# A Nanobody Around a Loop Arginine: the THAP-Type Domain of *Parasteatoda tepidariorum*

The most distinctive feature of this site is an arginine in a loop of the target. It has a lysine and then a glycine right after it, and a greasy stretch of valine, leucine and tyrosine a little further on. A binder here has to answer a positive charge and cover an oily patch at the same time. The target is a THAP-type domain-containing protein from the spider *Parasteatoda tepidariorum*; THAP domains are small zinc-binding folds, many of which recognize DNA. The binder is a nanobody, a single antibody domain that makes its contacts mainly through three loops, CDR1 to CDR3.

Target sequence: MPRTCSVFGCRGNFRYGPKVSAFRFPRDPELAKIWAKCTMRKDFKPLENSRICELHFHKDDIIREISGFDEKTNRLITCRLQNPRMRKGAVPLYPLAP

Starting nanobody sequence: QVQLQESGGGLVQAGGSLRLSCAASGGILFIPGMAWFRQAPGKAREFAAGIRLFDDRTDYEDSVKGRFTISRDNAKNTMYLQMNSLKPEDTAVYYCAARRTYSSKNEWLESGFDYWGKGTQVTVSS

Residues are numbered sequentially along each chain, not by an antibody scheme. All structures and outcomes here are computed; no nanobody was made or tested, so every binding effect is a prediction.

The arginine is the target's Arg87. In the starting model, the binder's Asp114 (CDR3) forms a salt bridge with it, and the binder's Thr101 lies against it and Gly89. The binder's Arg100 pairs with the target's Asp61, though it also sits near the like charge of Arg87. The binder's Tyr102 covers the target's Glu30, Leu31 and Ile34. CDR1 adds Ile28, Phe30 and Pro32 against the target's Pro95, Val91 and Tyr94, and Phe54 of CDR2 touches Ile34.

Edits are tried one at a time on the best design so far, called the template. An edit that improves the prediction joins the template; any other is dropped.

## CDR3 beside Arg87 and Gly89: Thr101 and Tyr102

The opening round makes the edit p.Thr101Tyr, and the result is a large predicted loss. In the template, the small Thr101 rests on the target's Arg87 and Gly89. With tyrosine there, the model no longer settles on a binding pose it can trust. The likely reason is bulk: a big ring may not fit where a short side chain did. The template is unchanged.

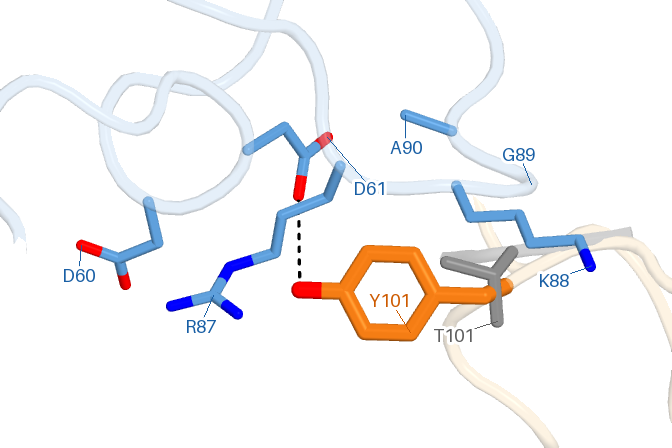
Close-up of p.Thr101Tyr, with the old side chain in gray, the new one in orange and the target's Asp60, Asp61, Arg87, Lys88, Gly89 and Ala90 in blue. These views use one predicted model apiece and draw its polar contacts as dashes; the text follows the consensus of the predictions, so the two can differ.

Next door, p.Tyr102Arg also brings a large predicted loss. Tyr102 lies over the target's Glu30, Leu31 and Ile34, and its backbone hydrogen-bonds to the backbone of the target's Gly89. The arginine variant yields no dependable pose. Arginine could in principle be drawn to Glu30, but it gives up the aromatic ring that covers Leu31 and Ile34, which probably costs more. The template keeps Tyr102.

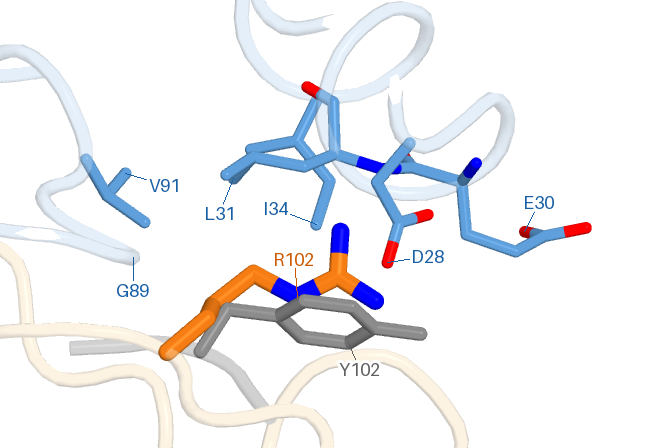
Close-up of p.Tyr102Arg, laid onto the earlier design's pose, with the target's Asp28, Glu30, Leu31, Ile34, Gly89 and Val91.

## CDR1 over Val91 and Tyr94: Phe30

With p.Phe30Trp, the modelled interaction stays about as strong as before. Phe30 packs against the target's Val91 and Tyr94; the tryptophan holds both and also reaches Ile34. Both side chains are large, aromatic and greasy, which may be why the swap is tolerated. The extra contact brings no clear predicted benefit, so the edit is not carried forward.

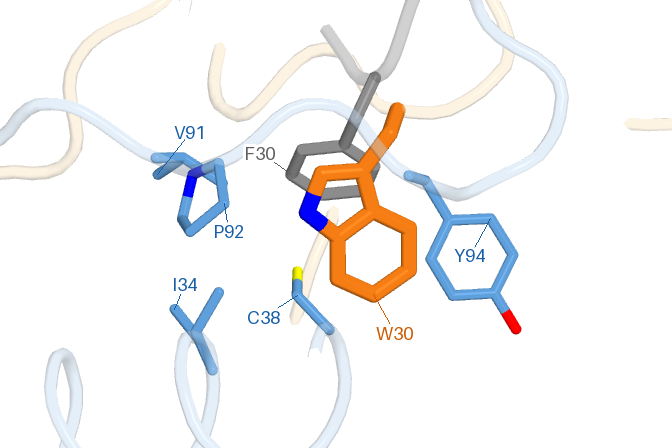
Close-up of p.Phe30Trp, with the target's Ile34, Cys38, Val91, Pro92 and Tyr94.

## CDR3 from Ser104 to Asp114

The edit p.Ser104Leu makes the modelled interaction weaker. Ser104 has only a marginal contact, with the target's Asp28, and the leucine variant gives no reliable pose. A greasy side chain is a poor partner for a charged aspartate, which may explain part of the loss. Ser104 stays.

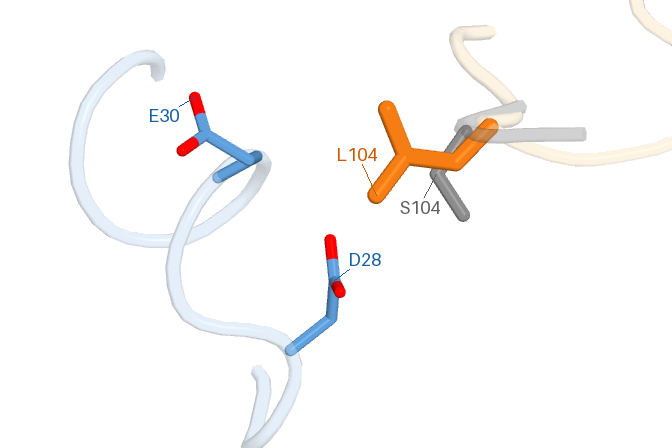
Close-up of p.Ser104Leu, with the target's Asp28 and Glu30.

Back at position 101, p.Thr101Gln produces a large predicted loss. Glutamine is polar, as threonine is, but longer, and the pose that set Thr101 against the target's Arg87 and Gly89 is not recovered with confidence. Since this residue is neither aromatic nor greasy, its added length is the plainer suspect. The template holds.

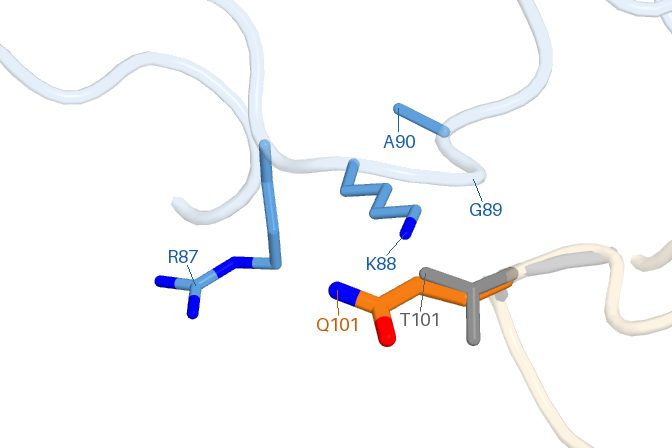
Close-up of p.Thr101Gln, with the target's Arg87, Lys88, Gly89 and Ala90.

The edit p.Asp114Asn then tests the partner of the arginine itself, and the predicted loss is large. Asp114 forms a salt bridge with the target's Arg87. Asparagine is almost the same size but has no charge, so it cannot form that bridge, and the model finds no convincing pose. The missing negative charge is the natural explanation. Asp114 remains in the template.

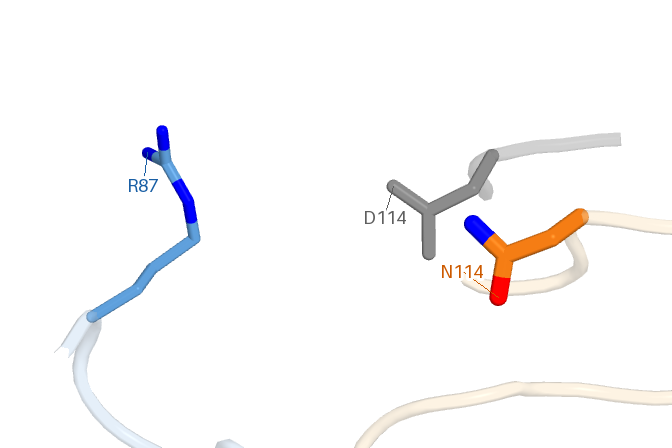
Close-up of p.Asp114Asn, with the target's Arg87.

At the same position, p.Asp114Ala weakens the modelled interaction greatly as well. Alanine removes the charge and most of the side chain, leaving nothing to pair with the target's Arg87. Again no trustworthy pose emerges, which fits a need for negative charge here. The edit is dropped.

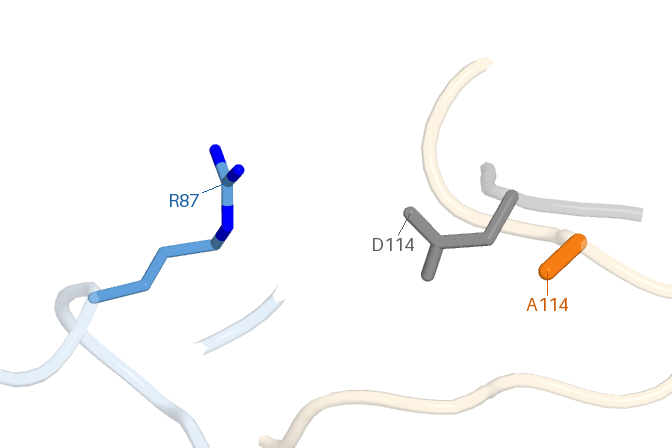
Close-up of p.Asp114Ala, with the target's Arg87.

## The CDR1 glycine: Gly33

The edit p.Gly33Ala gives a predicted loss, a plain one but not among the largest. Neither the glycine nor the alanine has a steady contact with the target, so the contacts do not explain the result. An effect on the shape of the loop is possible, but nothing here shows it. The template keeps Gly33.

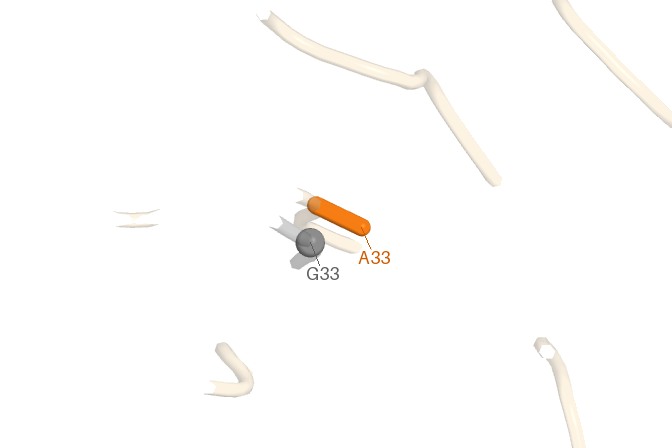
Close-up of p.Gly33Ala, where no target residue is close enough to be drawn.

## CDR3 around His58, Leu31 and Arg87

For p.Tyr115Lys the predicted loss is large. Tyr115 makes only a glancing contact with the target's His58, and the lysine variant has no dependable pose. Lysine replaces a polar aromatic ring with a flexible positive charge, yet so slight a contact hardly accounts for so large a drop. The template does not change.

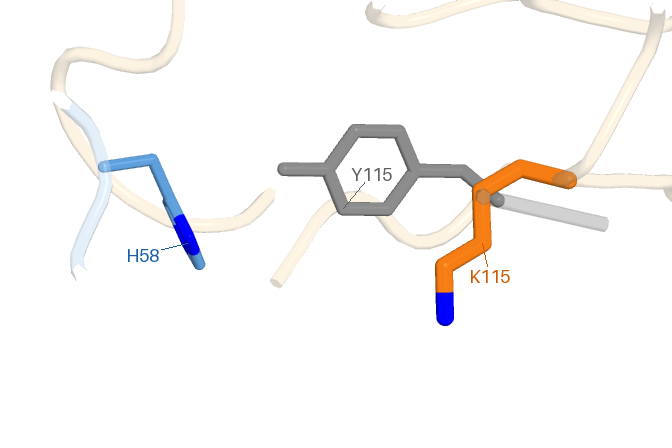
Close-up of p.Tyr115Lys, with the target's His58.

The edit p.Tyr102Trp, in this template, causes a large predicted loss. Tryptophan is aromatic like tyrosine, but the model loses its confident placement over the target's Glu30, Leu31 and Ile34. An aromatic ring alone is therefore not enough here; tryptophan's greater size or its lack of a hydroxyl may be to blame. Tyr102 stays.

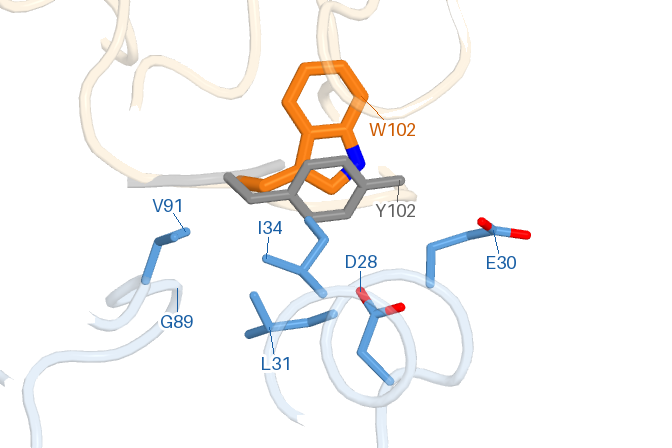
Close-up of p.Tyr102Trp, with the target's Asp28, Glu30, Leu31, Ile34, Gly89 and Val91.

With p.Thr101Trp, the modelled interaction gets weaker, though less sharply than with tyrosine or glutamine at this position. Here the pose survives, and the tryptophan still rests on the target's Arg87 and Gly89, just as Thr101 does. Keeping the same neighbors does not preserve the predicted strength, and the strain of fitting a much larger side chain is a reasonable guess. Thr101 is retained.

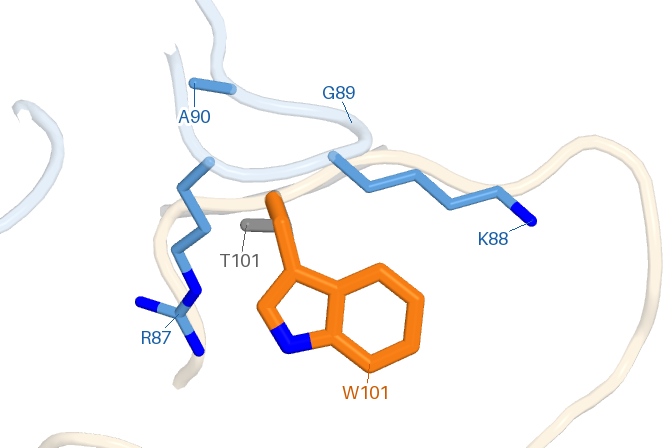
Close-up of p.Thr101Trp, with the target's Arg87, Lys88, Gly89 and Ala90.

The edit p.Asp114Arg reverses the charge opposite the target's Arg87, with a large predicted loss. Where a salt bridge stood, two positive side chains would now face each other, and the model offers no solid pose. Repulsion between like charges is the likely cause. The template keeps its aspartate.

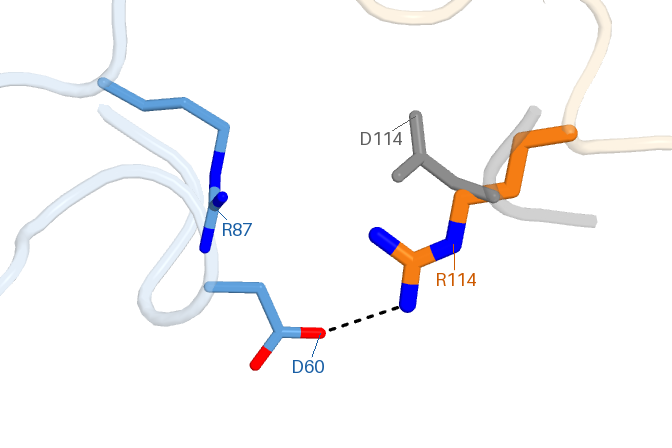
Close-up of p.Asp114Arg, with the target's Asp60 and Arg87.

A subtler change follows at position 115: p.Tyr115Phe, which removes only the hydroxyl. The predicted loss is nonetheless large, and confidence in the pose is gone. This points to the hydroxyl as important, but the marginal contact with the target's His58 does not say how; it may matter within the nanobody rather than at the interface. Tyr115 stays in place.

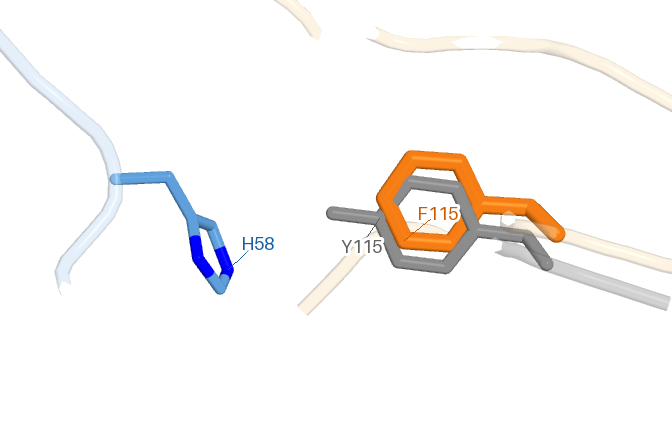
Close-up of p.Tyr115Phe, with the target's His58.

## CDR1 at the greasy stretch: Ile28 and Pro32

The edit p.Ile28Thr yields a predicted gain and becomes part of the template. Ile28 packs against the target's Pro95, whereas the smaller, more polar threonine only grazes Tyr94, Pro95 and Leu96. Its own contacts thus get thinner, and they do not explain the improvement. Elsewhere, the backbone of the binder's Arg100 gains a hydrogen bond to the backbone of the target's Val91, which may contribute.

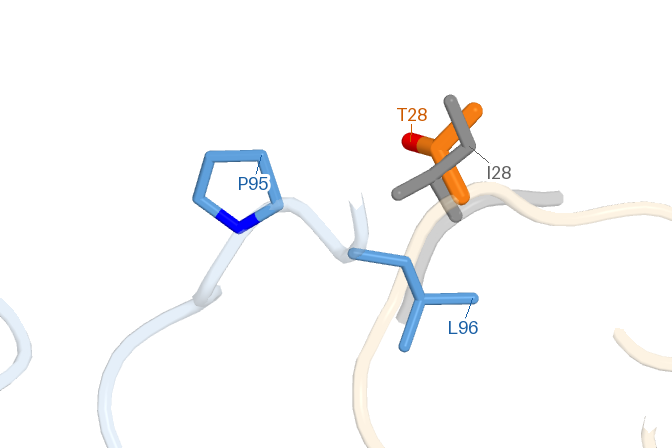
Close-up of p.Ile28Thr, with the target's Pro95 and Leu96.

Building on Thr28, p.Pro32Phe makes the modelled interaction stronger, and it too enters the template. Pro32 touches the target's Val91; the phenylalanine keeps that contact and adds Ile34. The pose shifts as well, bringing the binder's Phe30 against the target's Phe57, His58 and Leu93, while the new Arg100 to Val91 backbone bond disappears. A larger greasy surface over greasy residues is the probable source of the gain, though the shift makes it hard to separate the ring's own share.

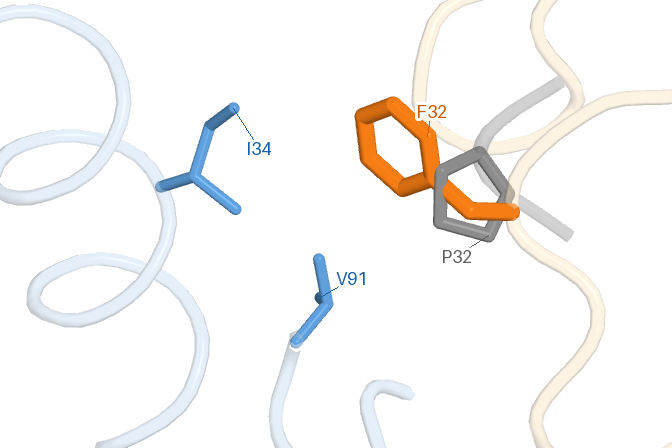
Close-up of p.Pro32Phe, with the target's Ile34 and Val91.

## CDR2 near Leu96, CDR3 near Glu30: Leu53 and Tyr102

The edit p.Leu53Ile brings a predicted loss. Leu53 has a faint contact with the target's Leu96, and the isoleucine has no steady contact at all. The two side chains are equally greasy and equal in size but branch differently, so shape may be what matters. With so little contact to lose, the explanation is tentative. Leu53 stays.

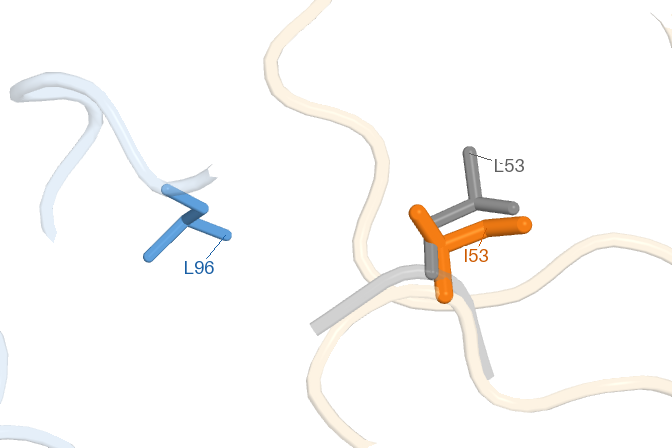
Close-up of p.Leu53Ile, with the target's Leu96.

The edit p.Tyr102Trp returns, now on a template carrying Thr28 and Phe32, and the modelled interaction gets weaker, though the drop is milder than on the earlier template. In the shifted pose, Tyr102 hydrogen-bonds to the target's Asp28 and Glu30 as well as packing on them and on Leu31 and Ile34. Tryptophan keeps all the packing and the backbone bond to Gly89 but loses the hydrogen bonds to the two acids. With no hydroxyl to offer, it seems to miss the polar half of tyrosine's job. The template keeps Tyr102.

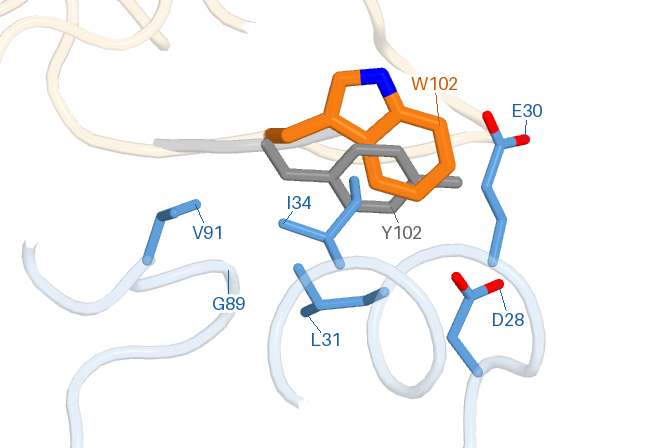
Close-up of p.Tyr102Trp on the later template, with the target's Asp28, Glu30, Leu31, Ile34, Gly89 and Val91.

## Aromatic rings at Ile34: Phe32 and Phe54

At position 32, p.Phe32Leu results in a large predicted loss. Phe32 packs against the target's Ile34 and Val91; leucine is greasy too, but smaller and without a ring, and the model cannot place it confidently. Greasiness alone appears insufficient, and the broad aromatic face is probably what counts. Phe32 stays in the template.

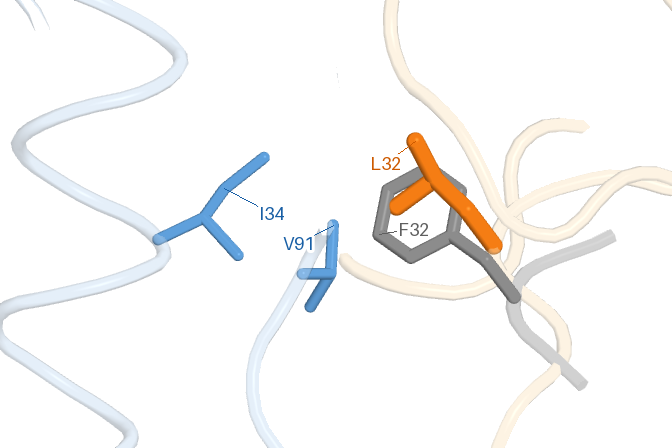
Close-up of p.Phe32Leu, with the target's Ile34 and Val91.

In CDR2, p.Phe54Ile likewise gives a large predicted loss. Phe54 covers the target's Ile34, Lys37 and Tyr94. Isoleucine keeps Lys37 and Tyr94, and its backbone gains a hydrogen bond to Lys37, but the packing on Ile34 goes, as does the hydrogen bond from the binder's Tyr102 to the target's Asp28. The smaller, ringless side chain probably covers too little. The edit is not kept.

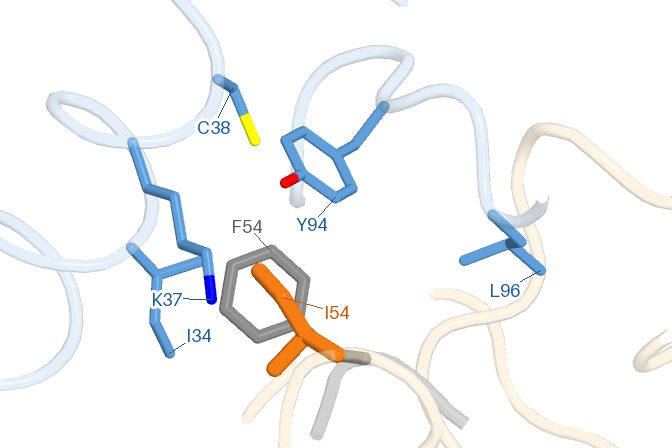
Close-up of p.Phe54Ile, with the target's Ile34, Lys37, Cys38, Tyr94 and Leu96.

## The final interface

The best design carries p.Ile28Thr/Pro32Phe. Together the two edits give a large predicted gain over the starting nanobody, although the modelled interface earns only moderate confidence.

Final nanobody sequence: QVQLQESGGGLVQAGGSLRLSCAASGGTLFIFGMAWFRQAPGKAREFAAGIRLFDDRTDYEDSVKGRFTISRDNAKNTMYLQMNSLKPEDTAVYYCAARRTYSSKNEWLESGFDYWGKGTQVTVSS

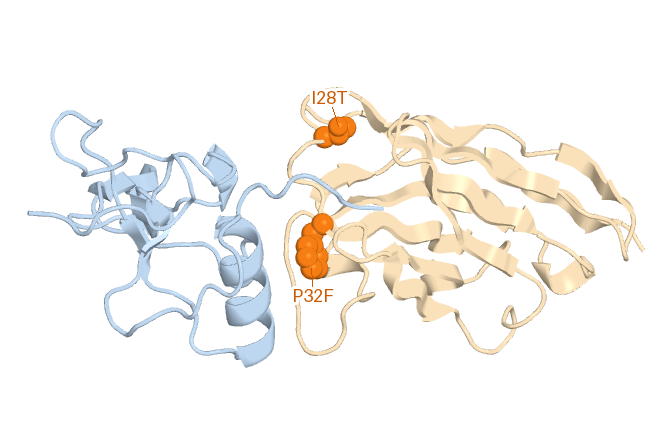
The whole final complex, with the target in pale blue, the binder in pale orange and the side chains that differ from the start as orange spheres.

## What this target wants from a binder

The predictions favor a negative charge opposite the target's Arg87. Asp114 supplies it, and neutral asparagine, small alanine and positive arginine all fare much worse. Beside it, position 101 favors a short side chain: tyrosine, glutamine and tryptophan all lose, even when tryptophan keeps the same neighbors.

Position 102 favors tyrosine, which combines a ring over the target's Leu31 and Ile34 with a polar group for Asp28 and Glu30. Arginine lacks the ring, tryptophan lacks the hydroxyl, and neither holds up in the predictions.

Around the target's Ile34 and Val91, the predictions favor aromatic rings. Phenylalanine at 32 does better than either proline or leucine, and phenylalanine at 54 better than isoleucine. Position 30 accepts phenylalanine or tryptophan about equally, though that comparison predates the shift in pose. At position 28, threonine is favored over isoleucine for reasons its contacts leave open.

Some positions matter more than their contacts suggest. Tyr115, Gly33, Ser104 and Leu53 barely meet the target, if at all, yet every replacement tried there is predicted to weaken binding, so they are best left alone. The final model also shows salt bridges from the binder's Arg52 and Arg57 to the target's Glu30, and from Arg100 to Asp61. They suit the acidic side of the site, but no edit tests them.

The things to avoid are positive or neutral side chains at 114, bulk or extra length at 101, and the loss of aromatic rings at 32, 54 and 102.